# Reading the interface between a minibinder and EXLDI protein

The starting design was a 66-residue minibinder whose first helix lay across a sheet of EXLDI protein and reached the adjoining loops and helix.

Target sequence: MEYKEVECRLVDHGIREYKKFKGIKIYSNSRFSEDRKKIIYKTIYLTPKKNLVYYQREDLNYDSEWWLRKHKDLPFYHQQEADTVFKICQAFAELSSYLDKSTINKLEQKLAAGAFIETLNI

Starting binder: DEDELGEIEFFGDPDFDDLIFMLLRLRNRRRGINKLRKRGLISEEEYEEYMQQVVDMAIEYFEKNQ

Computed backbone of the complex, before any changes:
């Protein structure tokens, strides 16, 4: 893998903001929320300076009974990014607010074994 | 946890997982719209409008990632 230009779109209280950086995507995962009302998409990027960028997006689960009861009250087109999370972490331990410990440990072990990294001297 | 889509670590290709997420979103939207139509909760005009929004979403994604 090689470092690529990454652009993350953030939405906070209707205000859009874009973050650009160079990174390697080392983790991505999608799952339903516990109540199955949302799909949650989590990504982590490794930067050349060895920072970890956590980026989380959400979308409504339009296949849920909750949505089907609410469809007249919710705009169909625009709900996927209502509450984004964007966090620059200097250590894997800082990801504990977003990922369980077993996932963090697997990523750290995989990175230590040389996965994902193209060496860049910047 | 591994059973939460640990397949990502096996492939080592997060861009493939991003595509899978987009396909999941498109499928879920199509399934929801079809359920509304089947239950008589939307008109045929609303059905066509909503399906067009799903198509537009797909076009936007693939234009940005081509």
């Amino acid at each position: 893998m090689e470092y690529k230009e990454v652009e993350c779109r953030l939405v906070d209280h209707g205000i859009r903001e874009y973050k650009k950086f160079k990174g390697i995507k080392i983790y991505s995962n999608s799952r339903f929320s516990e109540d199955r009302k949302k799909i949650i998409y989590k990504t982590i990027y490794l930067t050349p300076k060895k920072n970890l960028v956590y980026y989380q997006r959400e979308d409504l689960n339009y296949d849920s009974e909750w949505w089907l009861r609410k469809h007249k009250d919710l705009p169909f087109y625009h709900q996927q990014e209502a509450d984004t999370v964007f966090k620059i972490c200097q250590a894997f331990a800082e990801l504990s607010s977003y990922l369980d410990k077993s996932t963090i440990n697997k990523l750290e072990q995989k990175l230590a074994a040389g996965a994902f990294i193209e060496t860049l001297n910047i | 946890d591994e059973d939460e889509l640990g397949e990502i670590e096996f492939f080592g290709d997060p861009d493939f997982d991003d595509l899978i997420f987009m396909l999941l979103r498109l499928r879920n939207r199509r399934r929801g719209i079809n359920k509304l139509r089947k239950r008589g909760l939307i008109s045929e005009e609303e059905y066509e409008e909503y399906m067009q929004q799903v198509v537009d979403m797909a076009i936007e994604y693939f234009e940005k990632n081509q």

Binder D18 formed a salt bridge with target R57, binder R25 and R29 with target D59, and binder R31 and K35 with target D63. Both binder helices contacted target F76, while a binder strand rested against target N29. All structures and changes in binding described here were computed, and none was measured. Each design was built on, and compared with, the best so far, called the incumbent.

## The strand and the start of the first helix

D15S+D18L was predicted to weaken binding greatly, and the variant could not be placed reliably on the target. Binder D15, in a loop, had no stable partner, but D18 on the first helix had paired with target R57. Leucine cannot make that salt bridge, a plausible cause, though the substitutions were not separated.

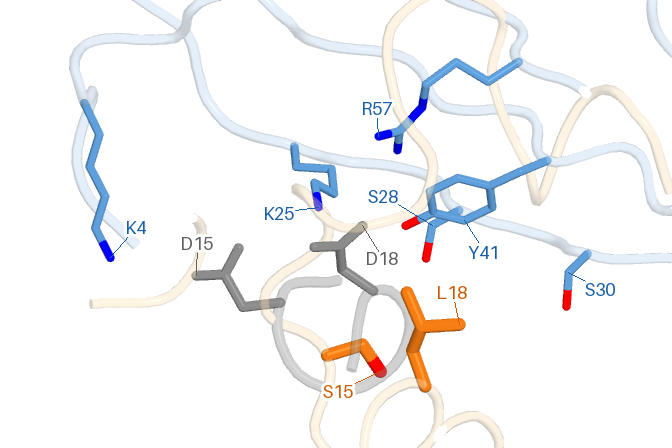
D18L and D15S overlaid on the earlier pose near target K4, K25, Y41 and R57, with old side chains gray, new ones orange and target residues blue. The close-ups each come from a single predicted structure, whose polar contacts are dashed; the text follows the consensus of the predictions, so the two can differ.

With E9Y+I42Q, predicted affinity fell steeply, again without a dependable pose. Binder E9 on the strand had made no lasting contact, and loop residue I42 had only grazed target H71, so the contacts did not explain the loss.

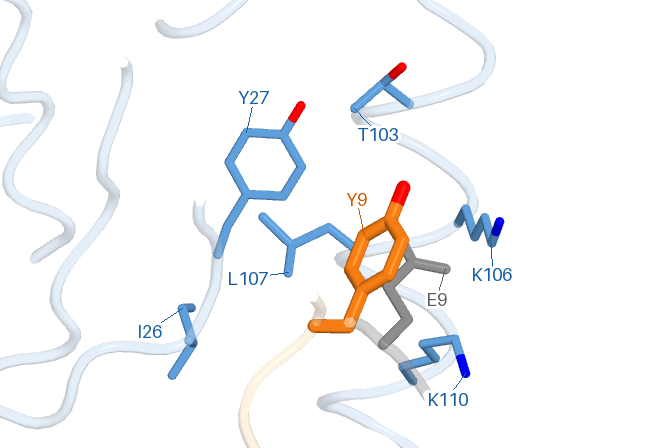
E9Y with target I26, Y27, T103, K106, L107 and K110.

E7N+F21H was predicted to bind much more tightly and became the incumbent. On the strand, binder N7 hydrogen-bonded to target N29 and R31, where glutamate had been unengaged. On the helix, binder H21 exchanged phenylalanine's packing against target Y41 for hydrogen bonds to target S28 and S30. Binder I8 and E9 also gained contacts. Both new side chains seemed suited to this polar surface, and neither could take sole credit.

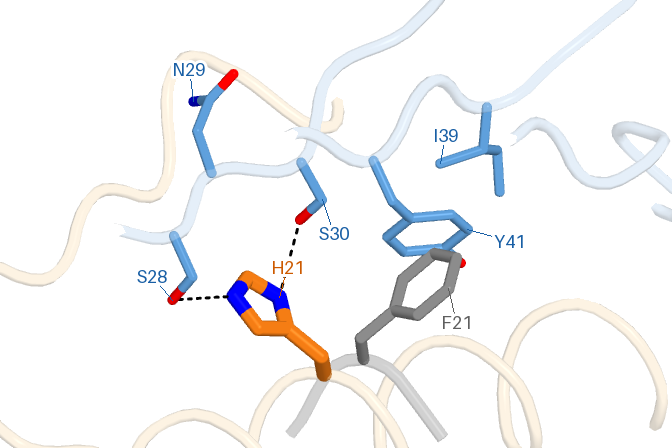
F21H among target S28, N29, S30, I39 and Y41.

## The helix face and the neighboring strand

G32L+R39P was computed to be highly unfavorable and gave no trustworthy pose. Binder G32 had sat close to target Y62, D63, W67 and L68, where leucine may not fit. Proline removed the charge that paired binder R39 with target E65, and may also have disturbed the helix.

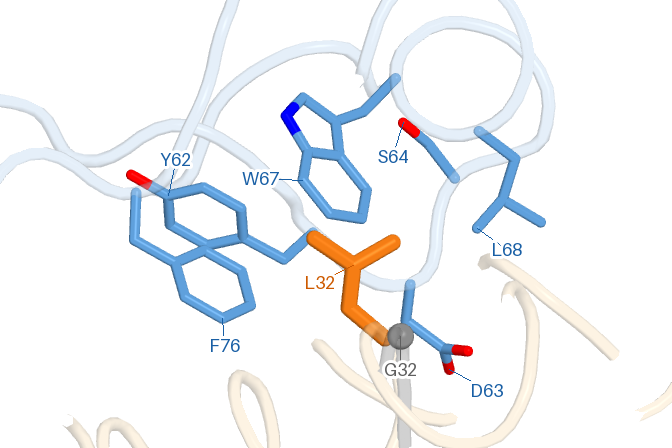
G32L overlaid on the earlier pose beside target Y62, D63, W67 and L68.

Predicted affinity decreased with L5D+N28S. Binder loop residue L5 had nestled against target F32 and I39, whereas aspartate found no steady partner. Serine at binder helix position 28 kept hydrogen bonds to target N61 and Y62 and reached the target D63 backbone, but lost packing against target I39. The pose shifted, perhaps because that hydrophobic patch was less well held.

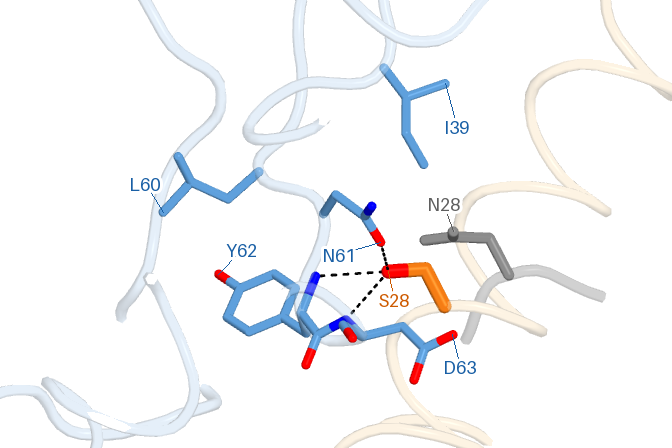
N28S beside target I39, N61, Y62 and D63.

D3T+L24E was predicted to bind far more weakly. Binder loop position 3 only brushed target F32 before and after, and helix position 24 lost a marginal contact with target S30. These small changes hardly explained the result, although binder N7, I8 and E9 all lost hydrogen bonds, suggesting an indirect disturbance of the strand.

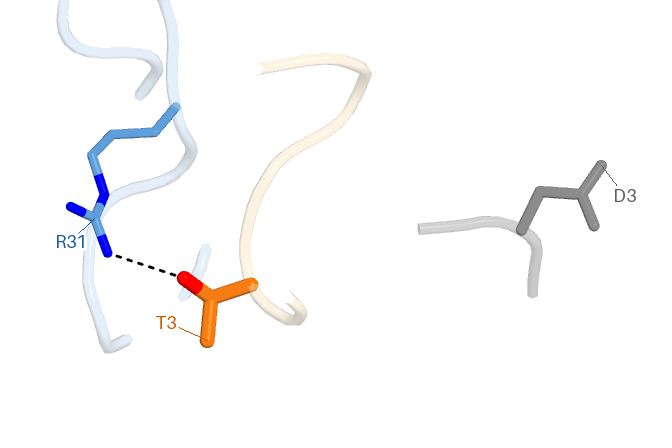
D3T near target R31, with the old binder overlaid on the new pose.

E9R+R31S was computed to be unfavorable. Binder E9 had hydrogen-bonded to target Y27 and lain against target Y27 and N29; arginine kept none of this. Serine at binder position 31 reduced a salt bridge with target D63 to a hydrogen bond. The binder shifted and its I8 backbone lost its bonds to the target, so weaker strand pairing probably contributed.

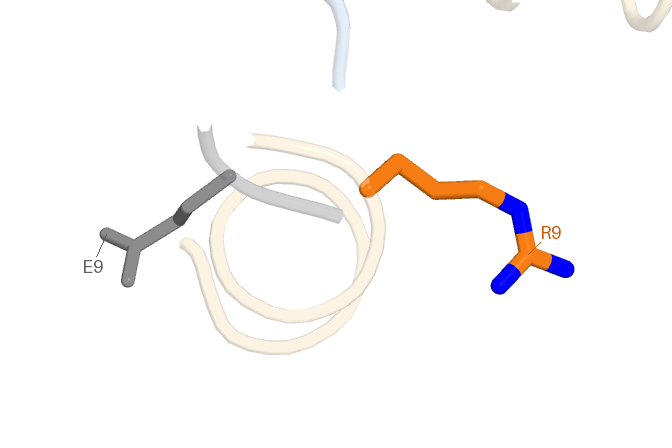
E9R with the old binder overlaid on the new pose and no target residue near enough to draw.

For N7D+H21F, predicted affinity fell sharply. Binder D7 still touched target R31 but lacked asparagine's hydrogen bonds. The restored binder F21 lay against target S28, N29, S30 and Y41, yet its ring could not replace histidine's bonds to the serines. Packing alone seemed a poor substitute for polar contacts at this pair of positions.

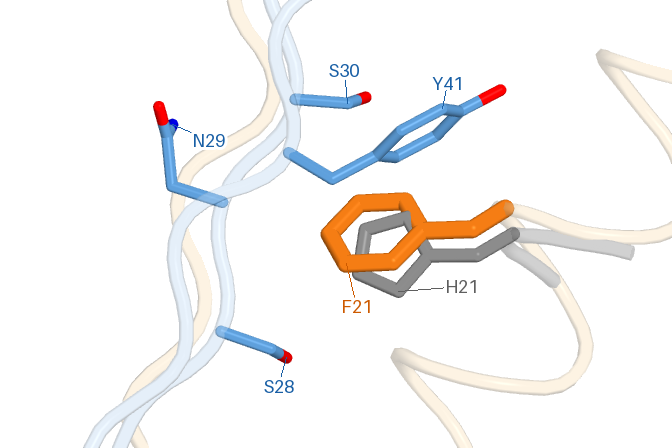
H21F against target S28, N29, S30 and Y41.

R25Q+R39Y was predicted to weaken binding. Binder Q25 stayed against target Y41 but lost the salt bridge to target D59, while binder Y39 traded the bridge to target E65 for contact with target L68. These acidic target residues apparently preferred positive partners along the helix.

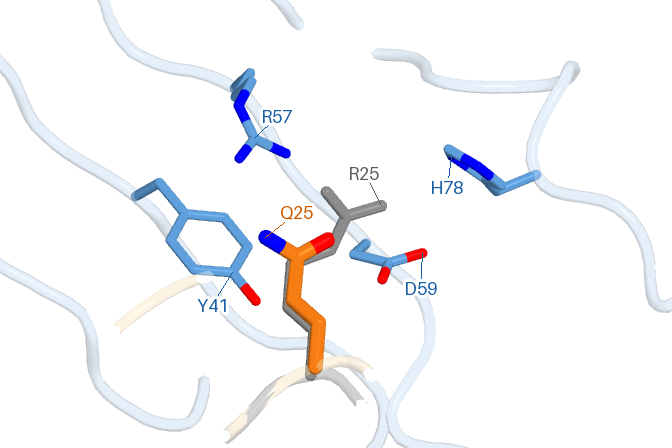
R25Q near target Y41, R57, D59 and H78.

E4K+N28Y brought a large decrease in predicted affinity. Binder loop position 4 had no stable contact with either charge. Tyrosine at binder position 28 leaned on target F32 and I39 but gave up hydrogen bonds to target N61 and the Y62 backbone. Binder G12 and D17 also lost polar contacts, as though the bulky ring had unsettled the wider interface.

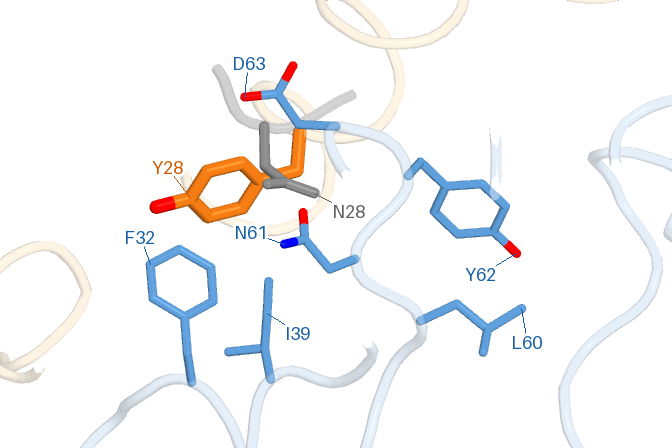
N28Y among target F32, I39, N61, Y62 and D63.

## The N-terminal loop, the sheet and the patch around target F76

Predicted affinity rose with L5D+I8V, which became the incumbent. Binder position 5 left target F32 and I39 and hydrogen-bonded through its backbone to target R36. Binder V8 kept the backbone pairing with target S30, though not the bond to target N29, and binder N7 reached the target F32 backbone. Valine's preference for strands may have helped. L5D had also appeared in a losing design, so its own value remained unclear.

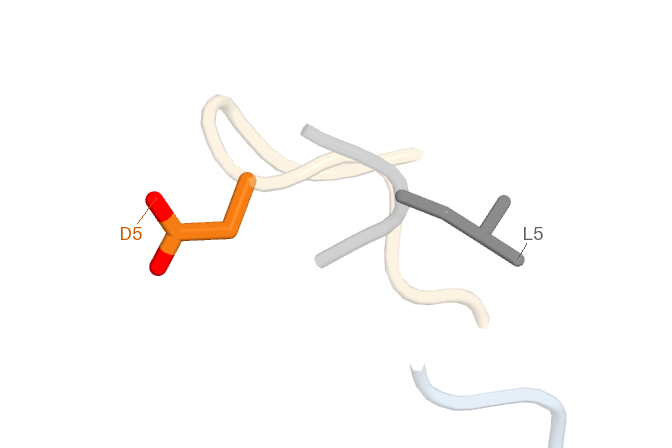
L5D with the old binder overlaid on the new pose and no target residue within drawing range.

H21Q+Y50L was computed to be strongly unfavorable. Leucine at binder position 50, on the second helix, contacted target F76 as tyrosine had. Binder Q21, however, lost histidine's hydrogen bond to target S28 and only skimmed the sheet. Position 21 was the likelier cause, and may need a ring's shape as well as polarity.

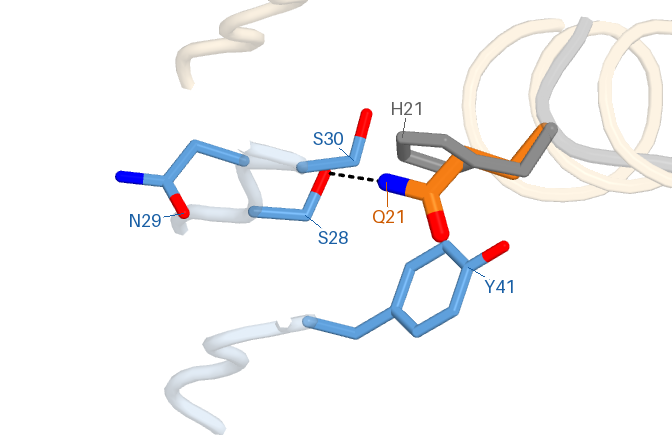
H21Q facing target S28, N29, S30 and Y41.

The R39P+Y50R design was predicted to bind more weakly. Binder R50 still lay against target F76, whereas binder P39 lost the salt bridge to target E65. Every design that replaced binder R39 fared worse, consistent with a useful charge pair, although each carried a second substitution.

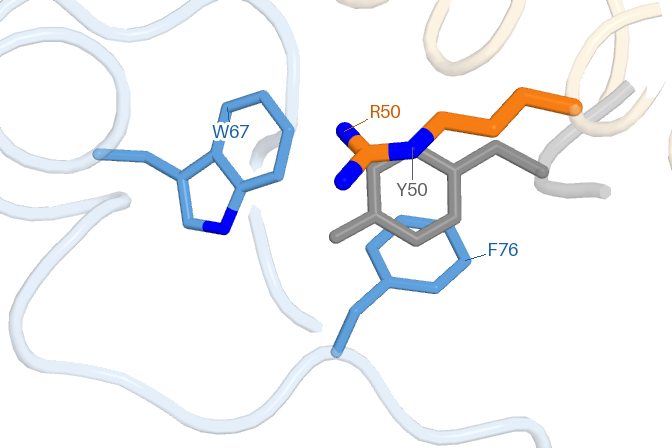
Y50R beside target W67 and F76.

E9L+F11V was predicted to weaken binding severely. Binder F11 had occupied a pocket between target Y27 and the target helix bearing T103, K106, L107 and K110. Valine, probably too short to fill it, merely brushed target I26. Binder L9 lost glutamate's hydrogen bond to target Y27, and the backbone pairing of binder F10 with target S28 also disappeared.

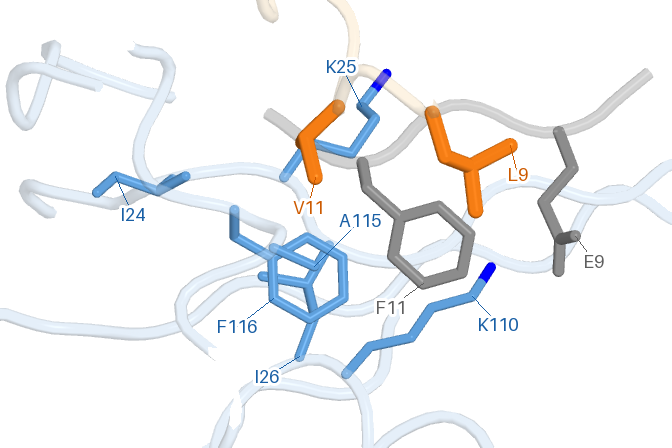
F11V and E9L near target K25, I26, K110 and F116, with the old binder overlaid on the new pose.

G6I+N28S was predicted to strengthen binding and was carried forward. Where glycine had scarcely met target F32, binder I6 packed against it and paired with its backbone, extending the strand pairing. Serine at binder position 28 kept only glancing contacts in place of asparagine's hydrogen bonds to target N61 and Y62. Isoleucine therefore looked the likelier source of the gain, though no design isolated it.

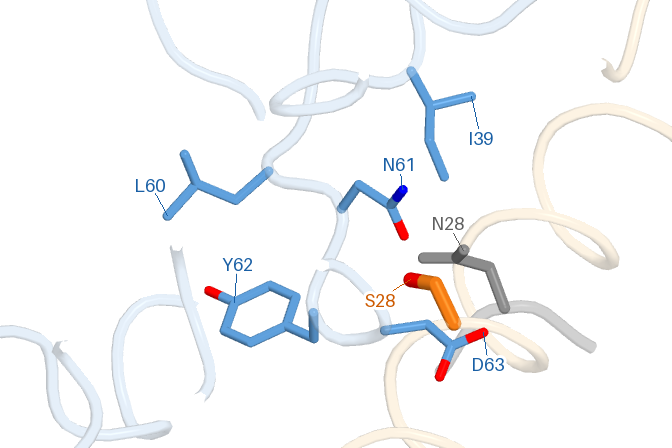
N28S with target I39, L60, N61, Y62 and D63.

## Charged helix contacts and the end of the strand

With D17A+R29K, predicted affinity decreased. Binder D17 had formed a salt bridge with target K25 and hydrogen bonds to target S28 and Y41, none of which alanine's methyl group could supply. Binder K29 kept the packing against target Y62 and F76 but lost the bridge to target D59, suggesting that arginine's reach and geometry mattered beyond its charge.

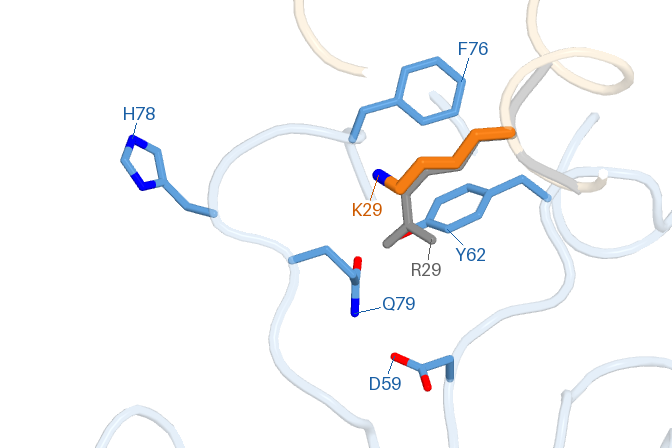
R29K among target D59, Y62, F76, H78 and Q79.

D18N+G32E was computed to be very unfavorable, and no reliable pose emerged. Asparagine removed the charge that binder D18 had offered target R57. Glutamate at binder position 32 would have put bulk and negative charge near target D63. Both positions had figured in earlier designs that could not be placed, so either might have been responsible.

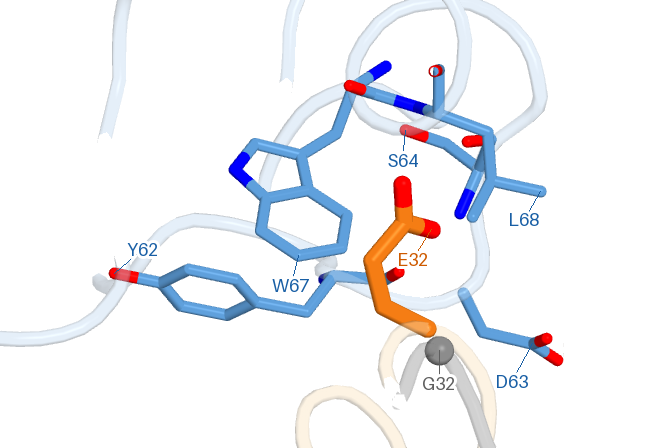
G32E overlaid on the earlier pose beside target Y62, D63, W67 and L68.

F11N+D13E was predicted to bind much more weakly. Small, polar asparagine at binder position 11 left the pocket beside target Y27, and binder loop residue E13 lost aspartate's contact with target K25. Binder I6 and E9 lost hydrogen bonds too. As with the valine variant, this suggested that the phenylalanine ring anchored the strand.

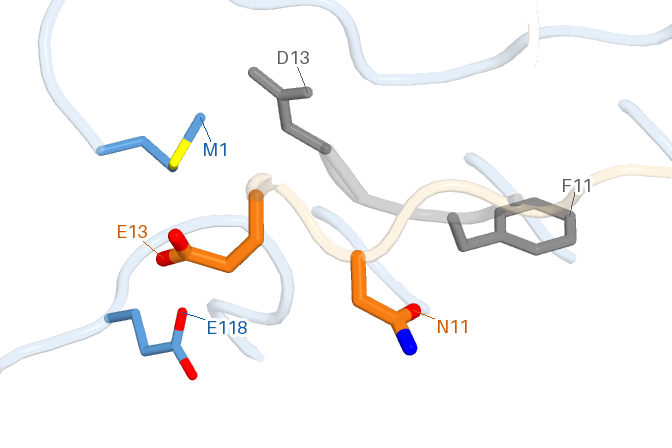
F11N and D13E near target M1 and E118, with the old binder overlaid on the new pose.

## The whole interface

The best design combined L5D+G6I+E7N+I8V+F21H+N28S and was predicted to bind far more tightly than the start.

Final binder: DEDEDINVEFFGDPDFDDLIHMLLRLRSRRRGINKLRKRGLISEEEYEEYMQQVVDMAIEYFEKNQ

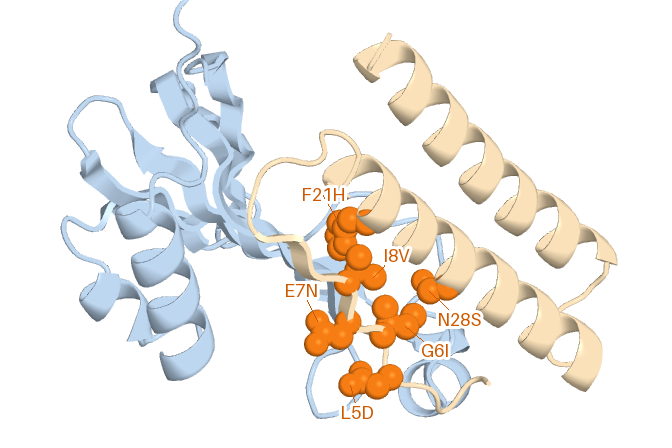
The final complex, with the target pale blue, the binder pale orange and side chains that differ from the start as orange spheres.

The predictions favored a binder strand paired with the target's sheet, running from binder I6 against target F32 to binder G12 against target I26. Along it, the preferred design had β-branched residues at 6 and 8, hydrogen-bonding asparagine at 7 and glutamate at 9, and an aromatic anchor at 11.

On the binder's first helix, they favored histidine at 21 over the polar sheet, aspartates at 17 and 18 facing target K25 and R57, and basic residues at 25, 29, 31, 35 and 39 facing target D59, D63 and E65. Binder I33, Y50 and V54 covered target F76, and binder L36 met target W67, L68 and H71.

They argued against enlarging binder G32, shrinking binder F11, placing a large ring at binder position 28 or proline at 39, and removing the helix's paired charges. Because substitutions always came in pairs, each single-position preference remained an inference.